Researcher: What surface does this minibinder cover?

Modeller: A patch of helix and neighbouring loops on a LysR substrate-binding domain-containing protein from Burkholderiales. All structures and binding effects here are predictions, not experimental findings.

Researcher: The target sequence is: MKDIAKRGKDPLAGPLKLGVIYTIAPYLLPALVRQVITKSPQMPLVLQENFTVKLLEMLRTGEIDCAILAEPFPDTGLALAPLYDEPFFAAVPSSHALAQQASVTAEQLKSETMLLLGNGHCFRDHVLEVCPEFARFSSDAEGIRKSFEGSSLETIKHMVAAGMGITLVPRLSVPKEALEPKKRGAEESFVKYLPVLDTRSDGSSLPPPTRRVVLAWRRSFTRYEAIAALRNAIYSCELPGVGRLS

The 67-residue starting binder is: MSEKLRRILDYFRRIVEHLRKDFGDEVTKKTLRKMFKSAMKTHLGMTDEEAEKYNDFVDDLYDEIFN

Predicted starting complex, target first:
């Protein structure tokens, strides 16, 4: 009886509208799309990138079915599935004194000119929770930093390469080659990426600072099998350096 | 020109191409000169005077990419 009712309608069939925040999308979606094409070809993803605030509104109105976000964000009664905890890395000019270290502390970063994403990005707020001392933006006295506050994370990395300052980036945005031993003939990079590793006053290690990445959808959304398929595809992605929460 | 300088110039060209894509007309020659000077001081230890000798190159690069 139950099987007969399901024969005429595949709950996975049809597009799933997925929104992803700007600081996750470029670094997750290529792997995720491959997994979905392989595992659930009947459920194509309709993708868009946006700010957290906009994605929350689009969830409320039904313009998207689900979103990949980073906590915290306002409690809006959404269904949430935790996906992974993602550490931050420091991005510094390759000739910077800090680039000679294997890691950096928050204290070492306090005296540096910090380049931050503009106010639309949840990631900016997460960085300030980790290192409140960075609440003071580097002044735009030089002109360039202020005009780039709304730019992508990749543009900020280029500003770091040009020696304009340092930044914090999510782990998945760190190029694979940057964390591997230098290969013969490898293209030179002008950015060095370093884990942020602090200690307590007793000398013991603090856990690395992280953000929690979640899948969010309206509780009224009825294609539960589509959400489950998407979660399984995400869990199947190779996500180096994150703490999986499945 | 030294090998390190040539590598930085090649990388700077890629930065400028990325900036045109993201910002278009908002990028100015003055902005690029400041970024170039910062890069030369940071990676090659140039003085302001030494880096500013490249202003015509930076302006030509701007014209090549934005025009």

Binder His43, in helix 2, rests against target Pro93 and Phe190 and hydrogen-bonds to Ser95 and the Ala161 backbone. What does His43Asn do to engagement?

Modeller: It is predicted to be far weaker. No reliable bound arrangement emerges. Asparagine can hydrogen-bond, but probably lacks the reach and ring surface to serve all those partners.

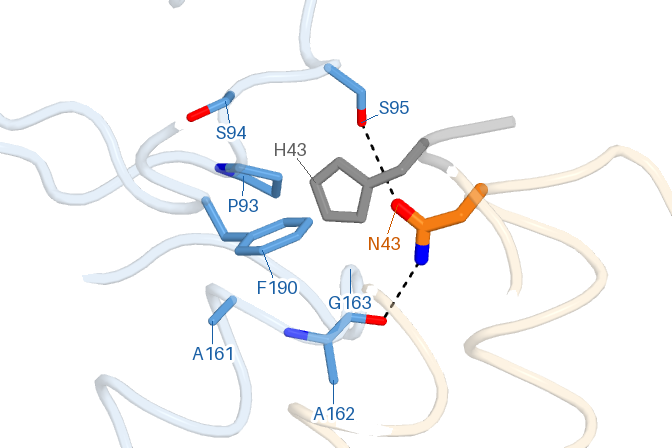
His43Asn, with the old side chain gray, the new one orange, and target residues including Pro93, Ser95 and Phe190 blue. Here and below, any dashes link polar atoms that lie close in one sampled model; the discussion ignores those that don't recur across predictions.

Researcher: Binder Phe57, in helix 3, has no lasting target contact. Does Phe57Tyr improve, impair or maintain binding?

Modeller: It improves predicted binding, making this the best design so far. Tyr57 makes no lasting contact either. Binder Asp22 gains a hydrogen bond to target Ser152, so the benefit may be indirect.

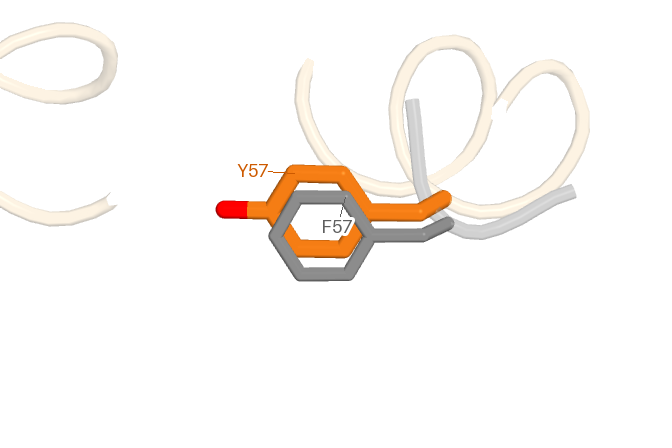
Phe57Tyr, with no target residue near enough to draw.

Researcher: Binder Tyr11, in helix 1, lies against target Ala161 and Phe190, while binder Ser38, in helix 2, hydrogen-bonds to the target backbone at Ala162 and Gly163. Is adding Tyr11Ile and Ser38Tyr an improvement or a regression?

Modeller: A large predicted regression, with no dependable placement. Losing an aromatic ring at 11 or crowding the backbone at 38 could each be responsible.

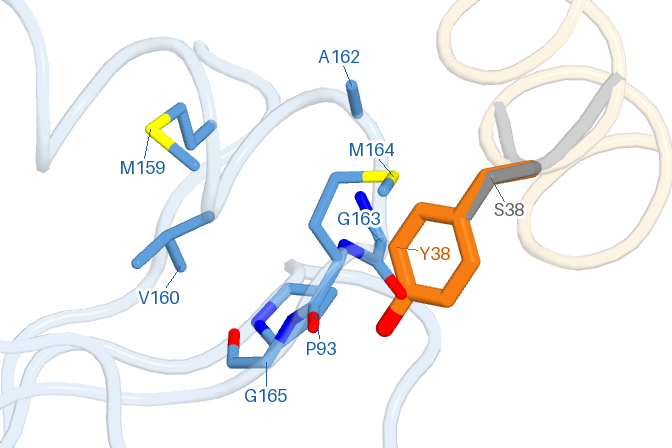
Ser38Tyr laid onto the earlier pose, near target Ala162, Gly163 and Met164.

Researcher: In binder helix 1, Ile8 touches target Phe190, and Asp22 hydrogen-bonds to target Ser152 and Thr155. With Ile8Ser and Asp22Pro, which way would binding move?

Modeller: Sharply downward in the prediction, leaving the complex uncertain. Serine offers little hydrophobic surface, while proline removes the carboxylate and may distort the helix. Their effects cannot be separated.

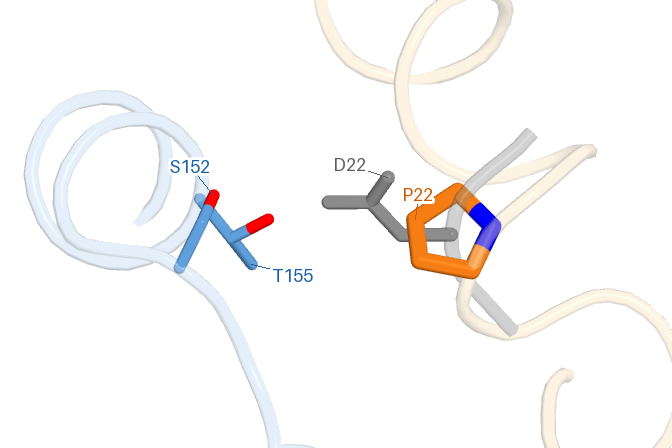
Asp22Pro laid onto the earlier pose, beside target Ser152 and Thr155.

Researcher: Binder Ile15, in helix 1, sits against target His158. Is Ile15Gln harmful or helpful?

Modeller: Very harmful to predicted binding, with no convincing fit. Flexible, polar glutamine probably covers that ring less well than a branched hydrocarbon does.

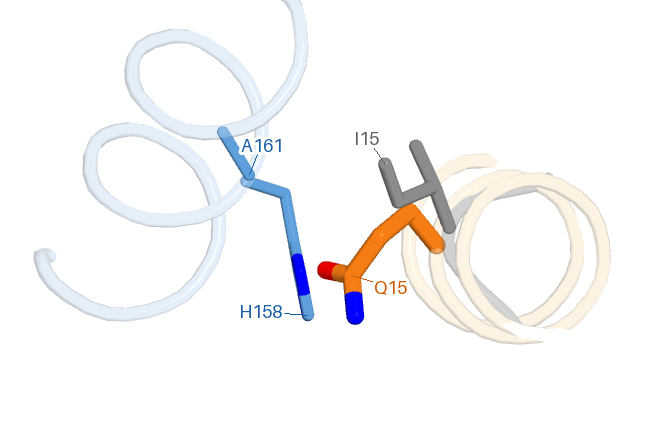
Ile15Gln laid onto the earlier pose, near target His158 and Ala161.

Researcher: Binder His18, also in helix 1, contacts target Glu154, Thr155 and His158, hydrogen-bonding to Thr155's side chain and backbone. True or false: His18Phe binds less tightly than the best design so far.

Modeller: True, far less tightly by prediction, and its placement is unclear. Phenylalanine keeps a ring but lacks nitrogens, suggesting that the hydrogen bonds matter.

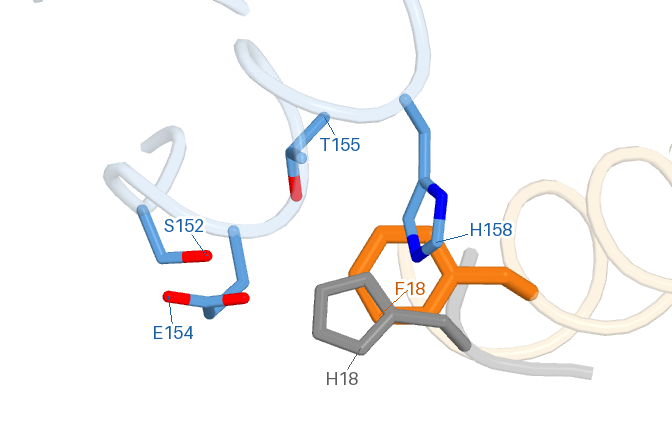
His18Phe beside target Glu154, Thr155 and His158.

Researcher: With Tyr57 present, binder His43 touches target Pro93, Ser95 and Phe190 and keeps both hydrogen bonds. What does His43Asn do to engagement now?

Modeller: Much weaker engagement is predicted, again without a trustworthy complex. Tyr57 apparently cannot compensate for the missing histidine.

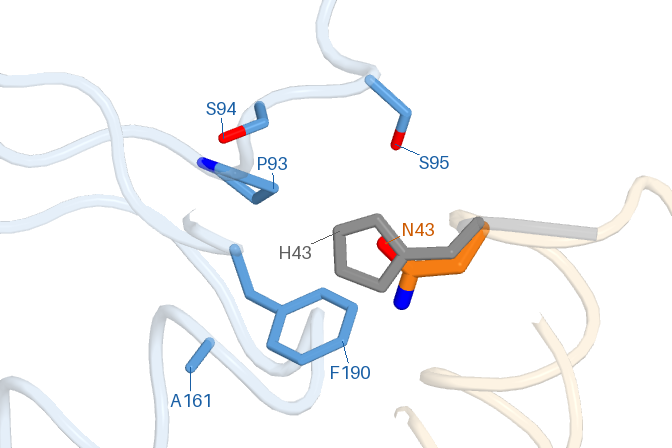
His43Asn near target Pro93, Ser95, Ala161 and Phe190.

Researcher: Binder Tyr11 covers target Ala161 and Phe190; binder Thr31, in helix 2, meets target Ile144 and Phe148. Do Tyr11Leu and Thr31Ser together improve, impair or maintain binding?

Modeller: They severely impair modelled binding, and no clear docking results. Both swaps trim packing surface, which may explain it, but neither is tested alone.

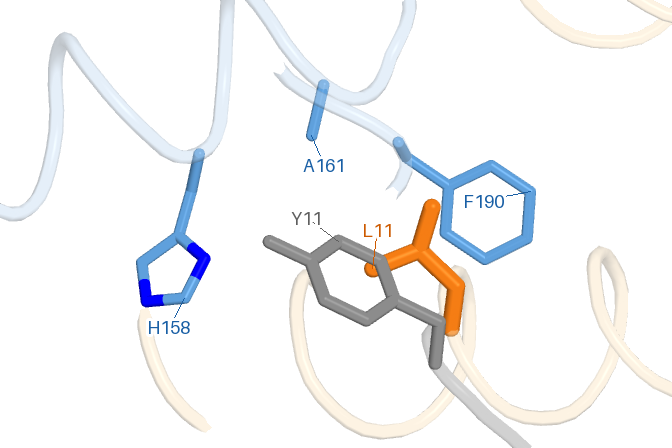
Tyr11Leu near target His158, Ala161 and Phe190.

Researcher: Binder Arg7, in helix 1, forms a salt bridge with target Glu188; binder Lys34, in helix 2, has no consistent target partner. Is the Arg7Asn, Lys34Val mutant an improvement or a regression?

Modeller: A predicted improvement, and both swaps carry forward. Asn7 hydrogen-bonds to Glu188, and Val34 grazes target Met164. Either a shorter polar link or a nonpolar neighbour for methionine might help; neither can take sole credit.

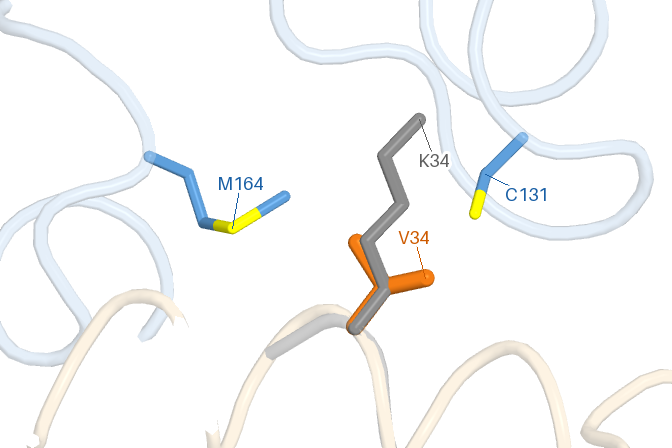
Lys34Val near target Cys131 and Met164, with the old binder laid onto the new pose.

Researcher: Binder Ile8 leans on target Phe190. Binder Ala39, in helix 2, nestles against target Ala162, their backbones hydrogen-bonded. If the best design so far acquires Ile8Gln and Ala39Pro, where does binding go?

Modeller: Steeply downward, as computed, with no credible bound position. Proline has no amide hydrogen to donate and strains helices, while glutamine brings polarity to a hydrophobic contact. Either could be costly.

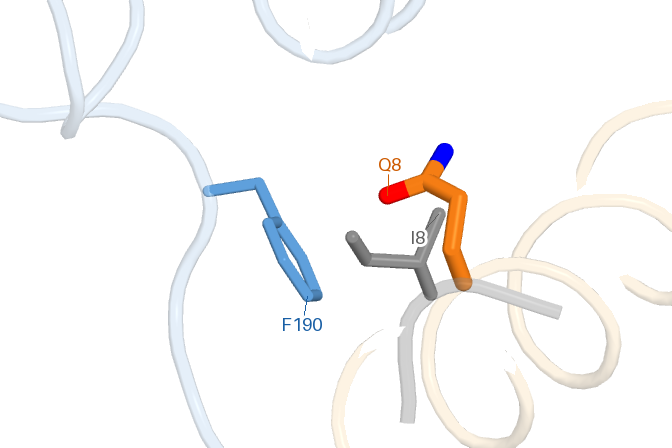
Ile8Gln laid onto the earlier pose, beside target Phe190.

Researcher: Binder His43 still spans target Pro93, Ser95, Ala161 and Phe190. With Asn7 and Val34 in the binder, is His43Asn harmful or helpful?

Modeller: Very harmful in the prediction, with the placement again unresolved. The need for histidine's combined packing and hydrogen bonding seems to persist across these backgrounds.

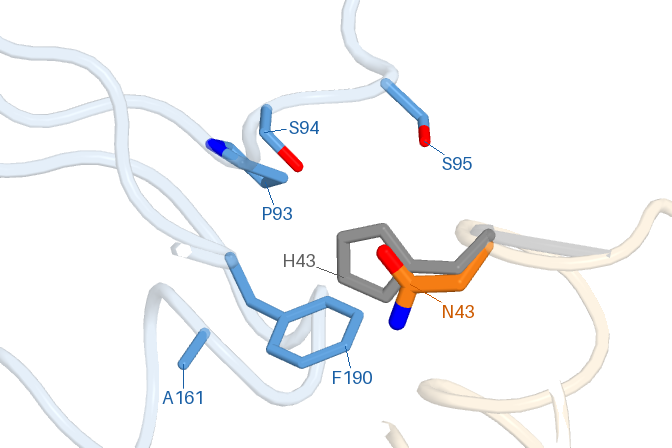
His43Asn laid onto the earlier pose, near target Pro93, Ser95 and Phe190.

Researcher: Binder Leu19, in helix 1, only brushes target Thr155. True or false: Leu19Tyr binds less tightly.

Modeller: True, by a wide predicted margin. Tyr19 presses against target Thr155 and Met159, but binder His18 loses its contact with target Glu154. The larger ring may wedge the surfaces out of alignment, so added contact need not mean better fit.

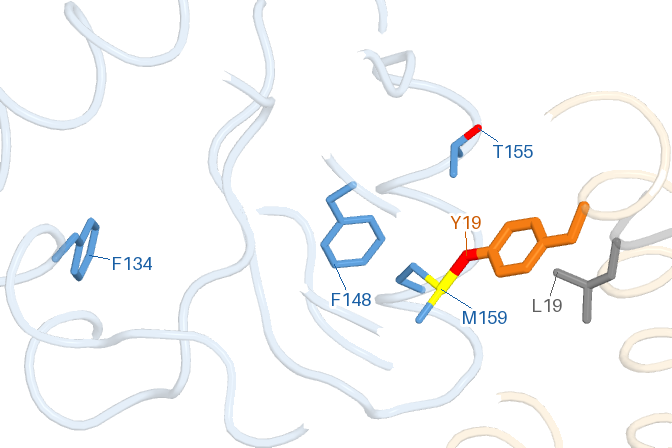
Leu19Tyr among target Phe134, Phe148, Thr155 and Met159.

Researcher: Binder Asn7 hydrogen-bonds to target Glu188; binder Thr42, in helix 2, rests on target Pro93 and Gly163. What follows for engagement from Asn7Arg with Thr42Glu?

Modeller: Weaker engagement is expected. Arg7 skims target Phe190 without regaining its salt bridge. Glu42 keeps threonine's partners and hydrogen-bonds to the target's His96 backbone, while binder His18 loses target Glu154. The losses may outweigh that bond, though neither swap is isolated.

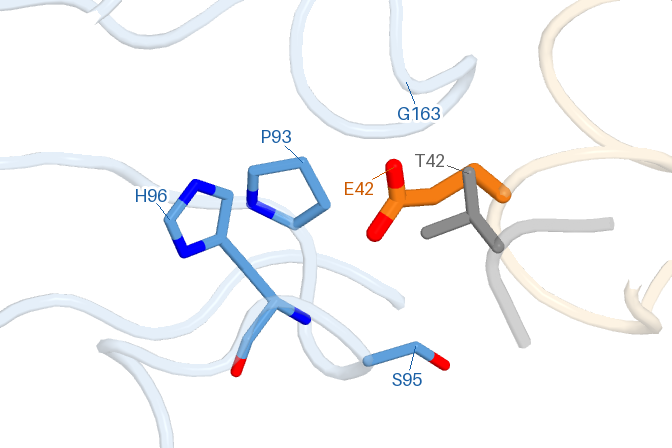
Thr42Glu near target Pro93, His96 and Gly163.

Researcher: Binder His18 still hydrogen-bonds to target Thr155 and touches Glu154 and His158 in the best design so far. Does His18Leu improve, impair or maintain binding?

Modeller: It greatly impairs predicted binding, giving no well-defined complex. Like phenylalanine, leucine cannot make side-chain hydrogen bonds, so hydrophobic bulk alone seems insufficient.

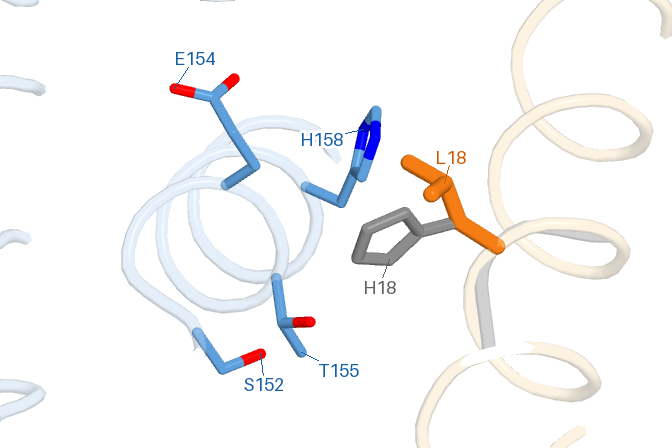
His18Leu laid onto the earlier pose, beside target Glu154, Thr155 and His158.

Researcher: Binder Ser38 hydrogen-bonds to the target backbone at Ala162 and Gly163. Is Ser38Asn an improvement or a regression?

Modeller: A predicted regression. Asn38 lies against target Met164 but forfeits those bonds, and binder His18 loses target Glu154. Serine's short hydroxyl probably suits this close approach better than a longer amide.

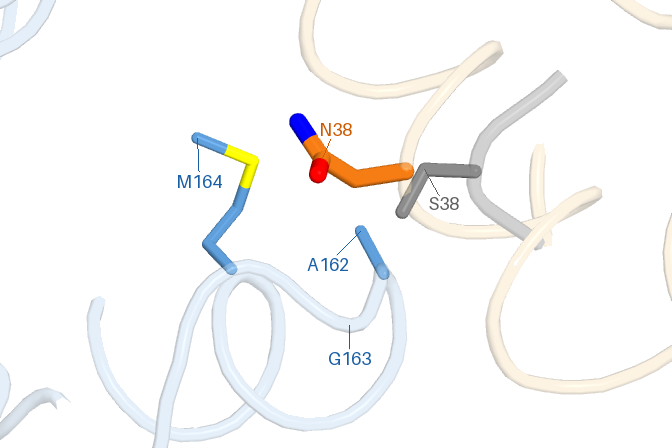
Ser38Asn beside target Ala162, Gly163 and Met164.

Researcher: Binder Asp22 hydrogen-bonds to target Ser152 and Thr155. Which way would Asp22Glu move binding?

Modeller: Upward, by prediction, so the swap is kept. Glu22 retains both partners and adds a hydrogen bond to Ser152's backbone. The extra methylene probably gives the same charge better reach.

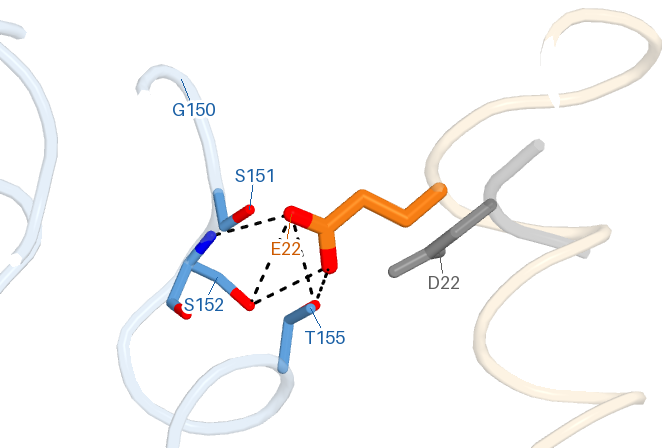
Asp22Glu near target Ser151, Ser152 and Thr155.

Researcher: Which design ranks best overall?

Modeller: The mutant carrying Arg7Asn, Asp22Glu, Lys34Val and Phe57Tyr, predicted to bind far better than the start, with a confidently modelled interface: MSEKLRNILDYFRRIVEHLRKEFGDEVTKKTLRVMFKSAMKTHLGMTDEEAEKYNDYVDDLYDEIFN

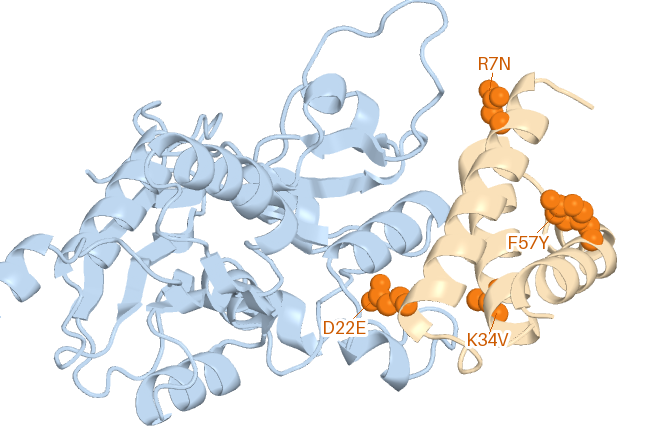
The final complex, with the target pale blue, the binder pale orange and side chains differing from the start as orange spheres.

Researcher: What does this target want from a binder?

Modeller: The predictions favor two helices combining close packing with well-placed hydrogen bonds. Single swaps support histidine at binder positions 18 and 43, hydrophobic isoleucine at 15, leucine over tyrosine at 19, small serine at 38, and glutamate at 22 to reach target Ser152. Away from the interface, they favor tyrosine at 57.

Paired swaps suggest, less firmly, keeping binder Ile8 and Tyr11 against target Phe190, Thr31 against target Phe148, and small Ala39 against target Ala162, along with the binder's Asn7 and Val34.

The predictions argue against replacing either interface histidine, making position 15 polar, or adding bulk at 19 or 38, and more tentatively against proline in the contacting helices.